# Shaping a nanobody for a methionine sulfoxide reductase

This site asks a binder to meet exposed aromatic rings, bare loop backbone and charges of both signs at once. The target is peptide-methionine (R)-S-oxide reductase from Acidimicrobiales.

Target: MQVSDHPDYRRTVETSSTTPDLTPDRATGLTPEQKRAAHAAANPDLSERLDAMAWHCTQEAGTEQAFTGIYWDEKRAGTYRCASCDATLFDSDDKFDSGCGWPSFTAPTHDRPTGEDVVDARTDSSHGMVRVETTCSACGAHLGHVFPDGPEPTGDRYCINSACIILEER

Starting nanobody: QVQLQESGGGLVQPGGSLRLSCAASGSIAGFATLGWYRQPPGKQREWVATINSGGITYYADSVKGRFAISRDNAKNTVYLQMNDLKPEDTAVYYCNARDFDSGSWGQGTQVTVSS

Modelled complex:
């Protein structure tokens, strides 16, 4: 079981090196890139609000260097919000020490009866590897990747750039 | 890609020491991180220690001050020196090498600390 085996969540795998990967994850109809463009158009001060690393990661799908972000060893209780749009994405109760140098979570925070997801996933086929990119469902911000080598109960490791999230301590 | 083989496990009394070795089939110099993980009986695998390409080390709170990770790029080997061992350290220990996001795992070596 790779990233997700939900019937409504299955993706078609495509490369992005020469052909844009525009396969939507759900019935939203928008790609993460389209969501980011719409969010930036609605928020013309976004480039001033996000520092350089947060912009690089959320808007340009960059990755911060391992062990350099502020949250890889963070222990405080609270919620983690999207740095770009402030949507709630993860909870400290789902955070664990992965040893990978990035903050890691077993699941997104949202567990609503309606089934609304706060983090989207899509296949990323780079360098002969298949990875699953995670993005903010609301604004399309790149967050990181999810791997199937996490602990129970989910078996998932959401490996997230610190620069893409802001802890709201509770 | 790289094959990893752990060795050095065994039975030890509380307070004792062991040194684990992880031999790689190829160069380890290019990996972003090298690490040790452990799976105690009936529990999930947990992180123990990491060493990055620049030689900086990181430890889980439960082993900080007792364990030391090191690497020898010339021998393509990663080590875990374990001192002041406790029954809670009983586990299968796994070596891991990661290049960016991808990783290779060894088969594990058993460490048993009997009280």
């Amino acid at each position: 079981m790779q990233v997700s085996d939900h019937p409504d969540y299955r993706r078609t795998v495509e490369t992005s090196s020469t052909t844009p990967d525009l396969t939507p994850d759900r019935a939203t109809g928008l790609t993460p890139e389209q969501k980011r463009a719409a969010h930036a158009a609605a928020n013309p001060d976004l480039s001033e609000r996000l520092d350089a690393m947060a912009w690089h990661c959320t808007q340009e799908a960059g990755t911060e260097q391992a062990f350099t972000g502020i949250y890889w060893d963070e222990k405080r209780a609270g919620t983690y919000r999207c740095a770009s749009c402030d949507a709630t994405l993860f909870d400290s109760d789902d955070k664990f020490d992965s040893g990978c140098g990035w903050p890691s979570f077993t699941a997104p925070t949202h567990d609503r009866p309606t089934g609304e997801d706060v983090v989207d996933a899509r296949t990323d086929s780079s360098h002969g590897m298949v990875r699953v990119e995670t993005t903010c469902s609301a604004c399309g911000a790149h967050l990181g990747h999810v791997f199937p080598d996490g602990p129970e109960p989910t078996g998932d490791r959401y490996c997230i750039n610190s620069a893409c999230i802001i802890l709201e301590e509770r | 890609q790289v094959q990893l083989q752990e060795s050095g496990g065994g039975l030890v009394q509380p307070g004792g020491s062991l040194r684990l070795s992880c031999a790689a089939s190829g160069s380890i110099a290019g990996f972003a991180t090298l690490g040790w993980y452990r799976q105690p009986p009936g529990k999930q695998r947990e992180w123990v220690a990491t060493i990055n390409s620049g030689g900086i080390t990181y430890y889980a709170d439960s082993v900080k001050g007792r364990f030391a990770i090191s690497r020898d790029n010339a021998k393509n080997t990663v080590y875990l020196q374990m001192n002041d061992l406790k029954p809670e350290d009983t586990a299968v220990y796994y070596c891991n090498a990661r290049d960016f996001d991808s990783g290779s795992w060894g088969q594990g070596t058993q460490v048993t600390v009997s009280s």

All structures and outcomes here are computed, with each swap's effect inferred from a predicted complex rather than measured. Numbering runs sequentially along each chain, not by an antibody scheme. Each mutant is built on the running best and compared with it.

## The CDR loops and the aromatic patch

Problem: Is Gly30→Ser + Ile56→Arg, in CDR1 and CDR2, predicted to bind more tightly than the starting design?

Solution: No, much more weakly. Neither original residue holds a steady target contact, and the mutant has no reliable pose, so contacts cannot explain the loss or assign it to either swap.

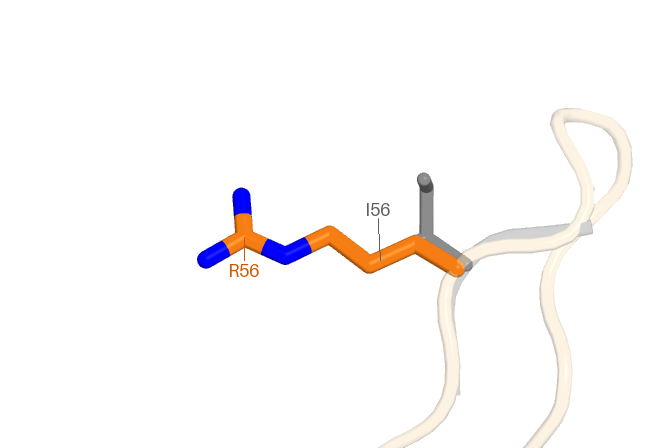
Ile56→Arg on the earlier pose, old side chain gray and new orange, with no target residue (blue in the close-ups) near enough to draw. Here and below, any dashes link polar atoms that lie close in one sampled model; the description keeps to bonds found in a majority of the models.

Problem: Is Tyr58→Lys, in CDR2, favourable or unfavourable?

Solution: Unfavourable, by prediction. The tyrosine rests against the target's Phe67 and Trp72, whereas the lysine mutant finds no dependable placement. A flexible, charged chain probably replaces that flat ring poorly.

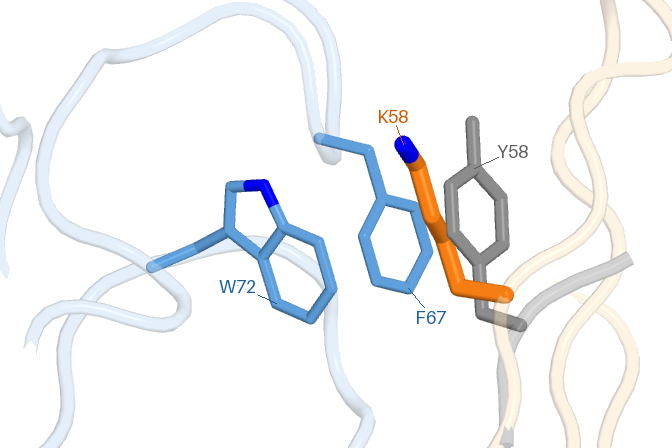
Tyr58→Lys beside the target's Phe67 and Trp72.

Problem: Is Ala32→Asp + Ser102→Gly, in CDR1 and CDR3, likely to hurt the interaction?

Solution: No, it is predicted to help, and both swaps carry forward. The pose shifts, but neither position touches the target steadily before or after, leaving the gain unexplained.

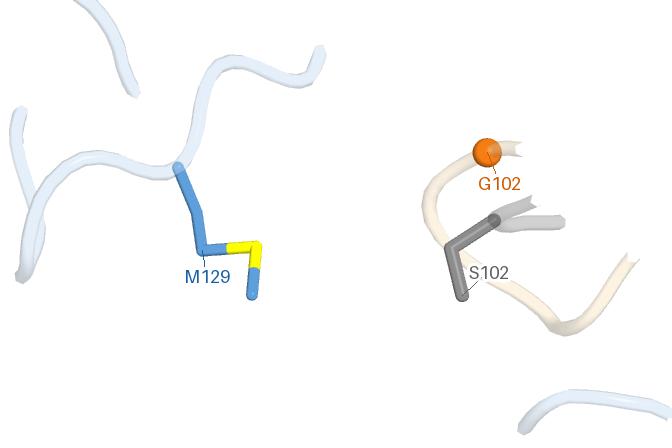
Ser102→Gly near the target's Met129.

Problem: Does Tyr58→Ser + Arg98→Tyr, in CDR2 and CDR3, leave the target more firmly bound?

Solution: No, far less firmly in the model, with no trustworthy pose. Position 58 gives up its ring. The binder also loses Arg98, which lies against the target's Cys100 and forms a salt bridge with Asp149, despite the like charge of Arg157 nearby. Either loss could matter.

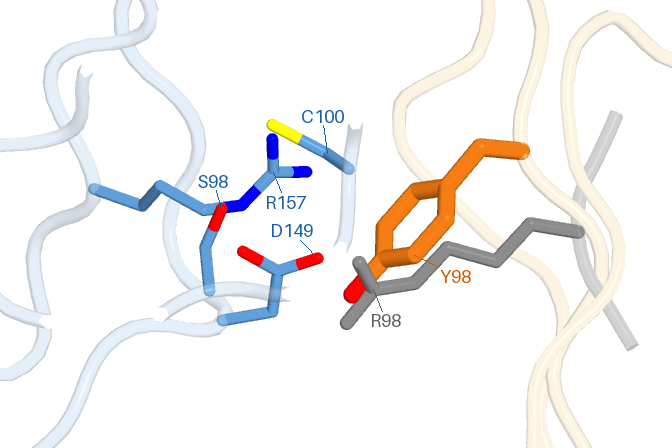
Arg98→Tyr among the target's Ser98, Cys100, Asp149 and Arg157.

Problem: Does Gly54→Val, in CDR2, tighten binding?

Solution: No, predicted binding is essentially unchanged, and glycine stays. Although the pose moves, neither residue makes a lasting target contact.

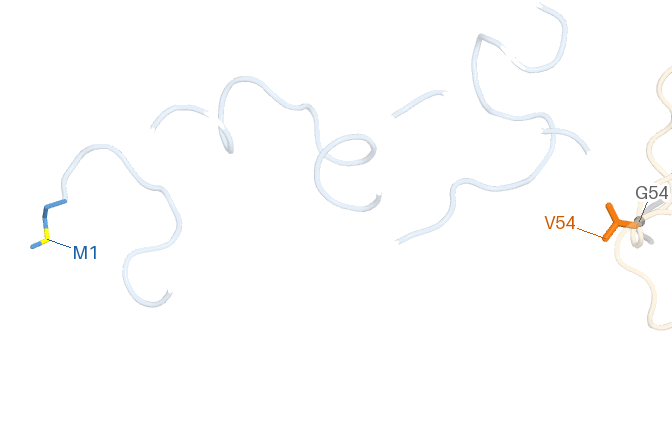
Gly54→Val near the target's Met1.

Problem: Is Thr33→Gln, in CDR1, favourable or unfavourable?

Solution: Favourable in the model, and it joins the running best. Threonine has no steady contact, while the longer glutamine reaches the target's Cys100, packing against it and hydrogen bonding to its backbone. That seems to outweigh the binder's Asp101 leaving the target's Met129 as the pose adjusts.

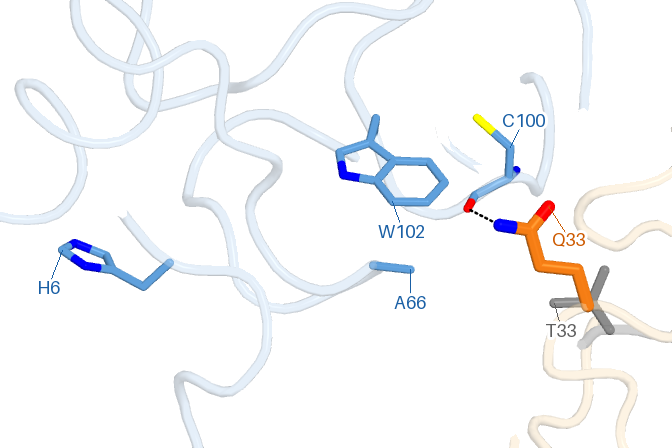
Thr33→Gln with the target's His6, Ala66, Cys100 and Trp102.

Problem: Is Gly103→Asn, in CDR3, likely to hurt?

Solution: Yes, it is expected to hurt badly. The glycine has no regular target contact, yet the mutant cannot be placed with confidence. Perhaps the loop needs a backbone shape that glycine adopts more easily.

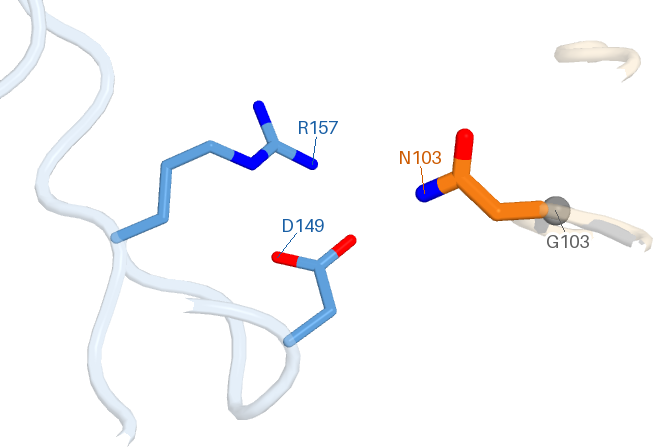
Gly103→Asn on the earlier pose, near the target's Asp149 and Arg157.

Problem: Does Tyr58→Arg give a firmer hold?

Solution: No, the predicted hold is far weaker. Tyrosine's packing against the target's Phe67 and Trp72 gives way to an uncertain pose. Arginine can stack on aromatic rings, but here it apparently suits them no better than lysine.

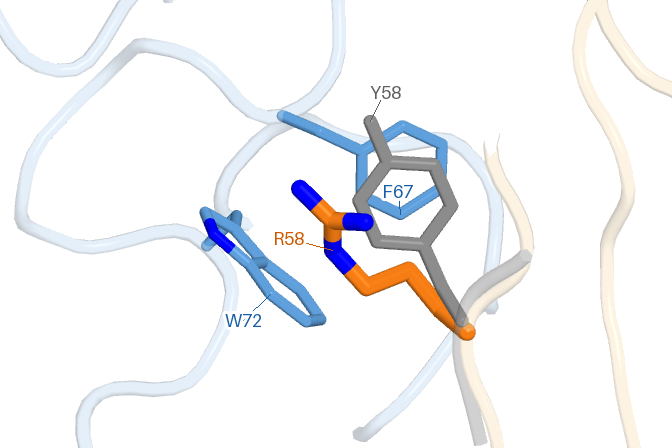
Tyr58→Arg beside the target's Phe67 and Trp72.

## CDR3 and the target's Asp149

Problem: Does Gly102→Ser, which restores the original residue, bind more tightly than the running best?

Solution: Yes, it is predicted to, and it is kept. Glycine makes no steady contact, whereas serine, in a shifted pose, sits against the target's Asp149. This hints that Asp32 drove the earlier paired gain, though Gln33 has since changed the context.

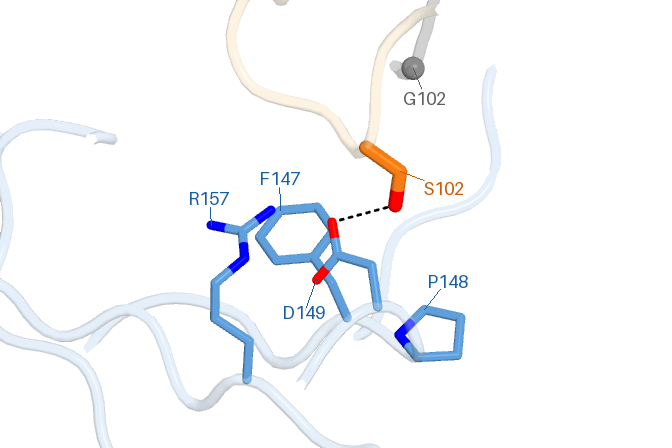
Gly102→Ser with the target's Phe147, Pro148, Asp149 and Arg157.

Problem: Is Arg98→Glu + Ser102→Asp favourable or unfavourable?

Solution: Strongly unfavourable, as computed. Both binder positions originally touch the target's Asp149, and making them acidic plausibly repels it. The nanobody docks differently: Glu98 only grazes the target's His56, Thr63, Glu64, Gln65 and Trp102, while Asp102 meets Phe147 and makes a backbone hydrogen bond to Arg157.

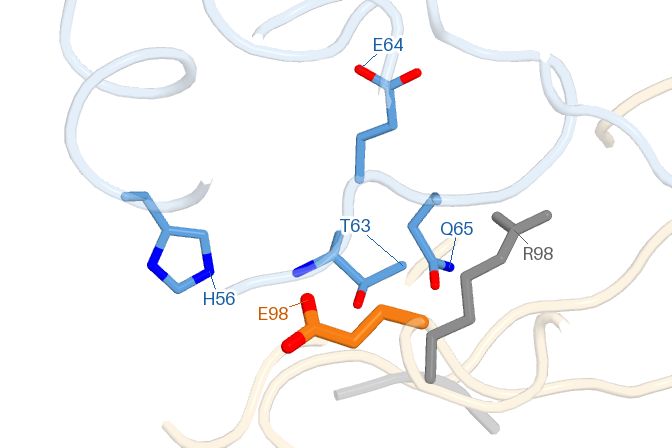
Arg98→Glu, with the old binder laid onto the new pose, near the target's His56, Thr63, Glu64 and Gln65.

Problem: Is Asp101→Thr + Ser102→Pro likely to hurt?

Solution: Yes, severely, according to the prediction. Threonine lacks Asp101's backbone hydrogen bond to the target's Arg157. Proline keeps contact with the target's Asp149 and adds Phe147, but the pose shifts and framework Gln44 slips off the target's Pro151. The loop may be distorted, though neither swap can be blamed alone.

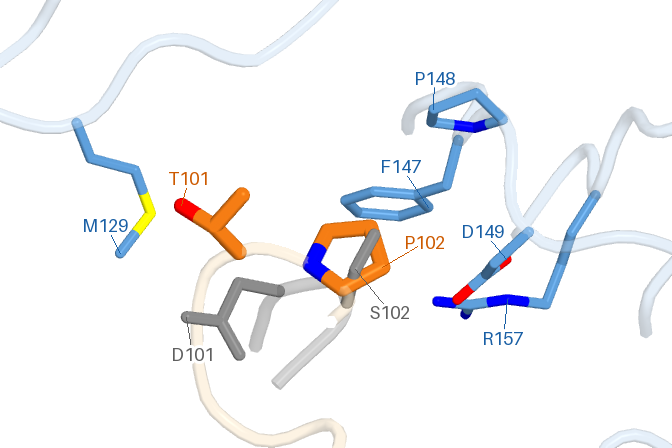
Asp101→Thr + Ser102→Pro with the target's Met129, Phe147, Pro148, Asp149 and Arg157.

## Binder positions 33, 102 and 58

Problem: Does Gln33→Gly leave the target more firmly bound?

Solution: No, less firmly in the model. In the running best, glutamine hydrogen bonds to the target's Cys100 backbone and packs against Cys100 and Trp102. Glycine keeps none of this, which supports the value of that side chain.

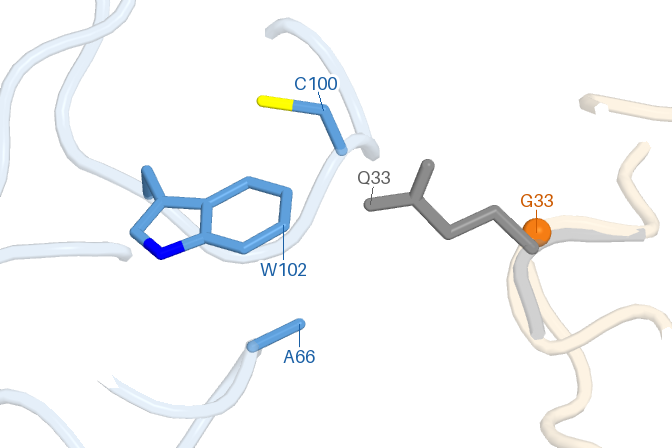
Gln33→Gly near the target's Ala66, Cys100 and Trp102.

Problem: Does Ser102→Ala tighten binding?

Solution: No, computed binding is about the same, so serine stays. Alanine touches the target's Asp149 too, suggesting that a small side chain suffices without the hydroxyl.

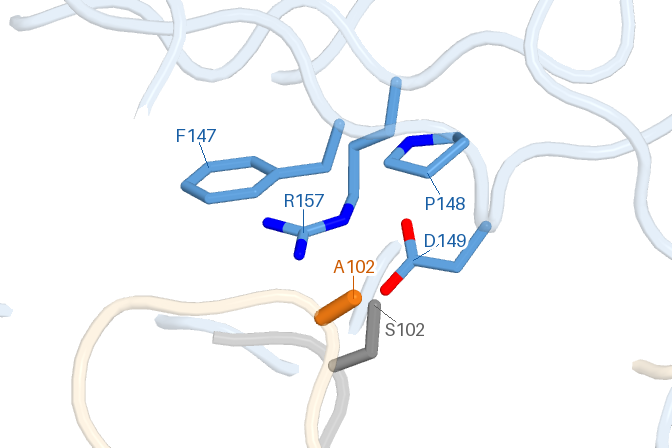
Ser102→Ala with the target's Phe147, Pro148, Asp149 and Arg157.

Problem: Is Gln33→Ile + Tyr58→Leu favourable or unfavourable?

Solution: Very unfavourable, by prediction. Isoleucine still packs against the target's Cys100 and Trp102 but loses the hydrogen bond, and leucine still meets Phe67 and Trp72. The binder's Phe100 gains the target's Thr63, while Trp47 loses the target's Trp72 and Ser102 loses Asp149. Hydrophobic contact alone seems insufficient, though the two swaps' effects cannot be separated.

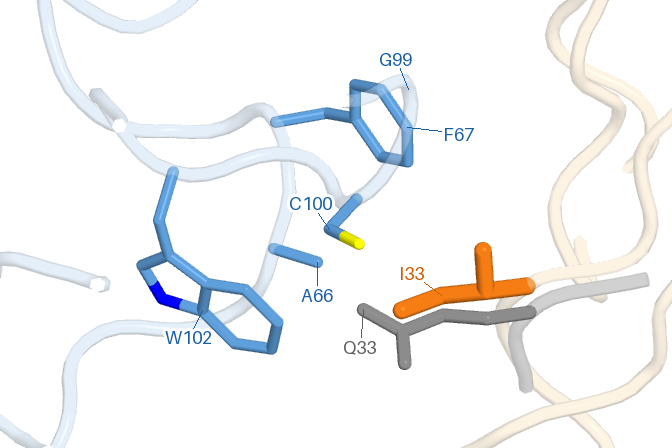
Gln33→Ile among the target's Ala66, Phe67, Gly99, Cys100 and Trp102.

Problem: Is Gln33→Arg likely to hurt?

Solution: Yes, the predicted loss is large. Arginine keeps the hydrogen bond to the target's Cys100 backbone and packs against Phe67 and Trp102. The binder's Phe100 now leans on the target's Arg131, and Asp101 forms a salt bridge with it. However, the target's Asp149 loses both its Arg98 salt bridge and its Ser102 contact, probably the costlier change.

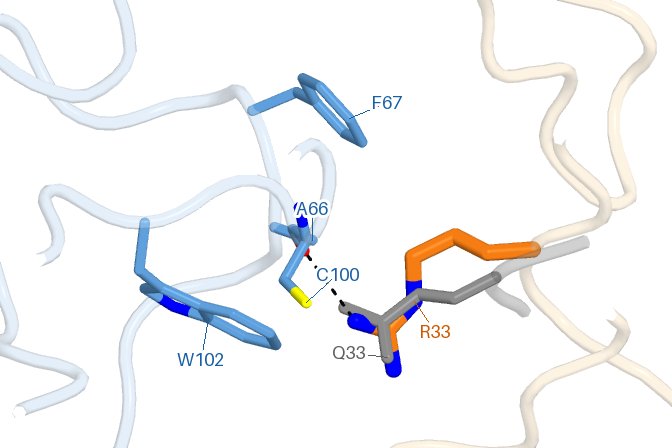
Gln33→Arg among the target's Ala66, Phe67, Cys100 and Trp102.

## What the target wants

The best design overall carries Ala32→Asp + Thr33→Gln. Its interface is confidently modelled, and it is predicted to bind far better than the start.

Final nanobody: QVQLQESGGGLVQPGGSLRLSCAASGSIAGFDQLGWYRQPPGKQREWVATINSGGITYYADSVKGRFAISRDNAKNTVYLQMNDLKPEDTAVYYCNARDFDSGSWGQGTQVTVSS

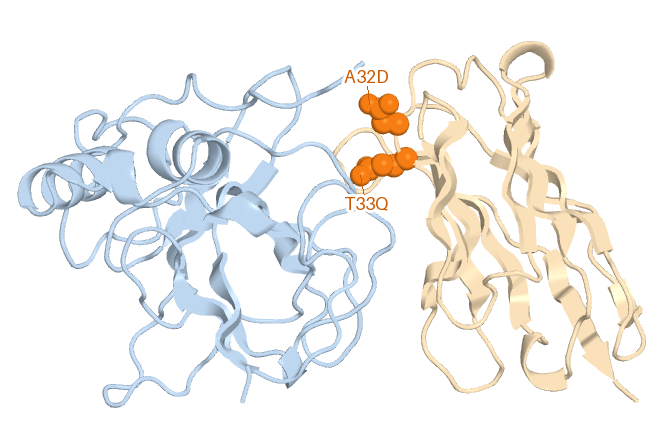
The final complex, target pale blue and binder pale orange, with side chains that differ from the start as orange spheres.

The predictions favor tyrosine at binder position 58, against the target's Phe67 and Trp72, and glutamine at 33, a neutral side chain long enough to hydrogen bond to the target's Cys100 backbone. In CDR3 they favor Arg98 and a small serine or alanine at 102, both facing the target's Asp149. The binder's Phe100 and Asp101 add backbone hydrogen bonds to the target's Arg131 and Arg157, respectively.

The binder's Tyr37, Trp47 and Thr50 hold the target's Asp97–Gly99 stretch, and Gln44 meets Pro151 and Glu152, though none of these four was varied. Asp32 and Gly103 are worth keeping despite having no steady contact.

The predictions disfavor positive charge at binder position 58, arginine or glycine at 33, and asparagine at 103. They also count against paired acids at 98 and 102, and against threonine at 101 combined with proline at 102.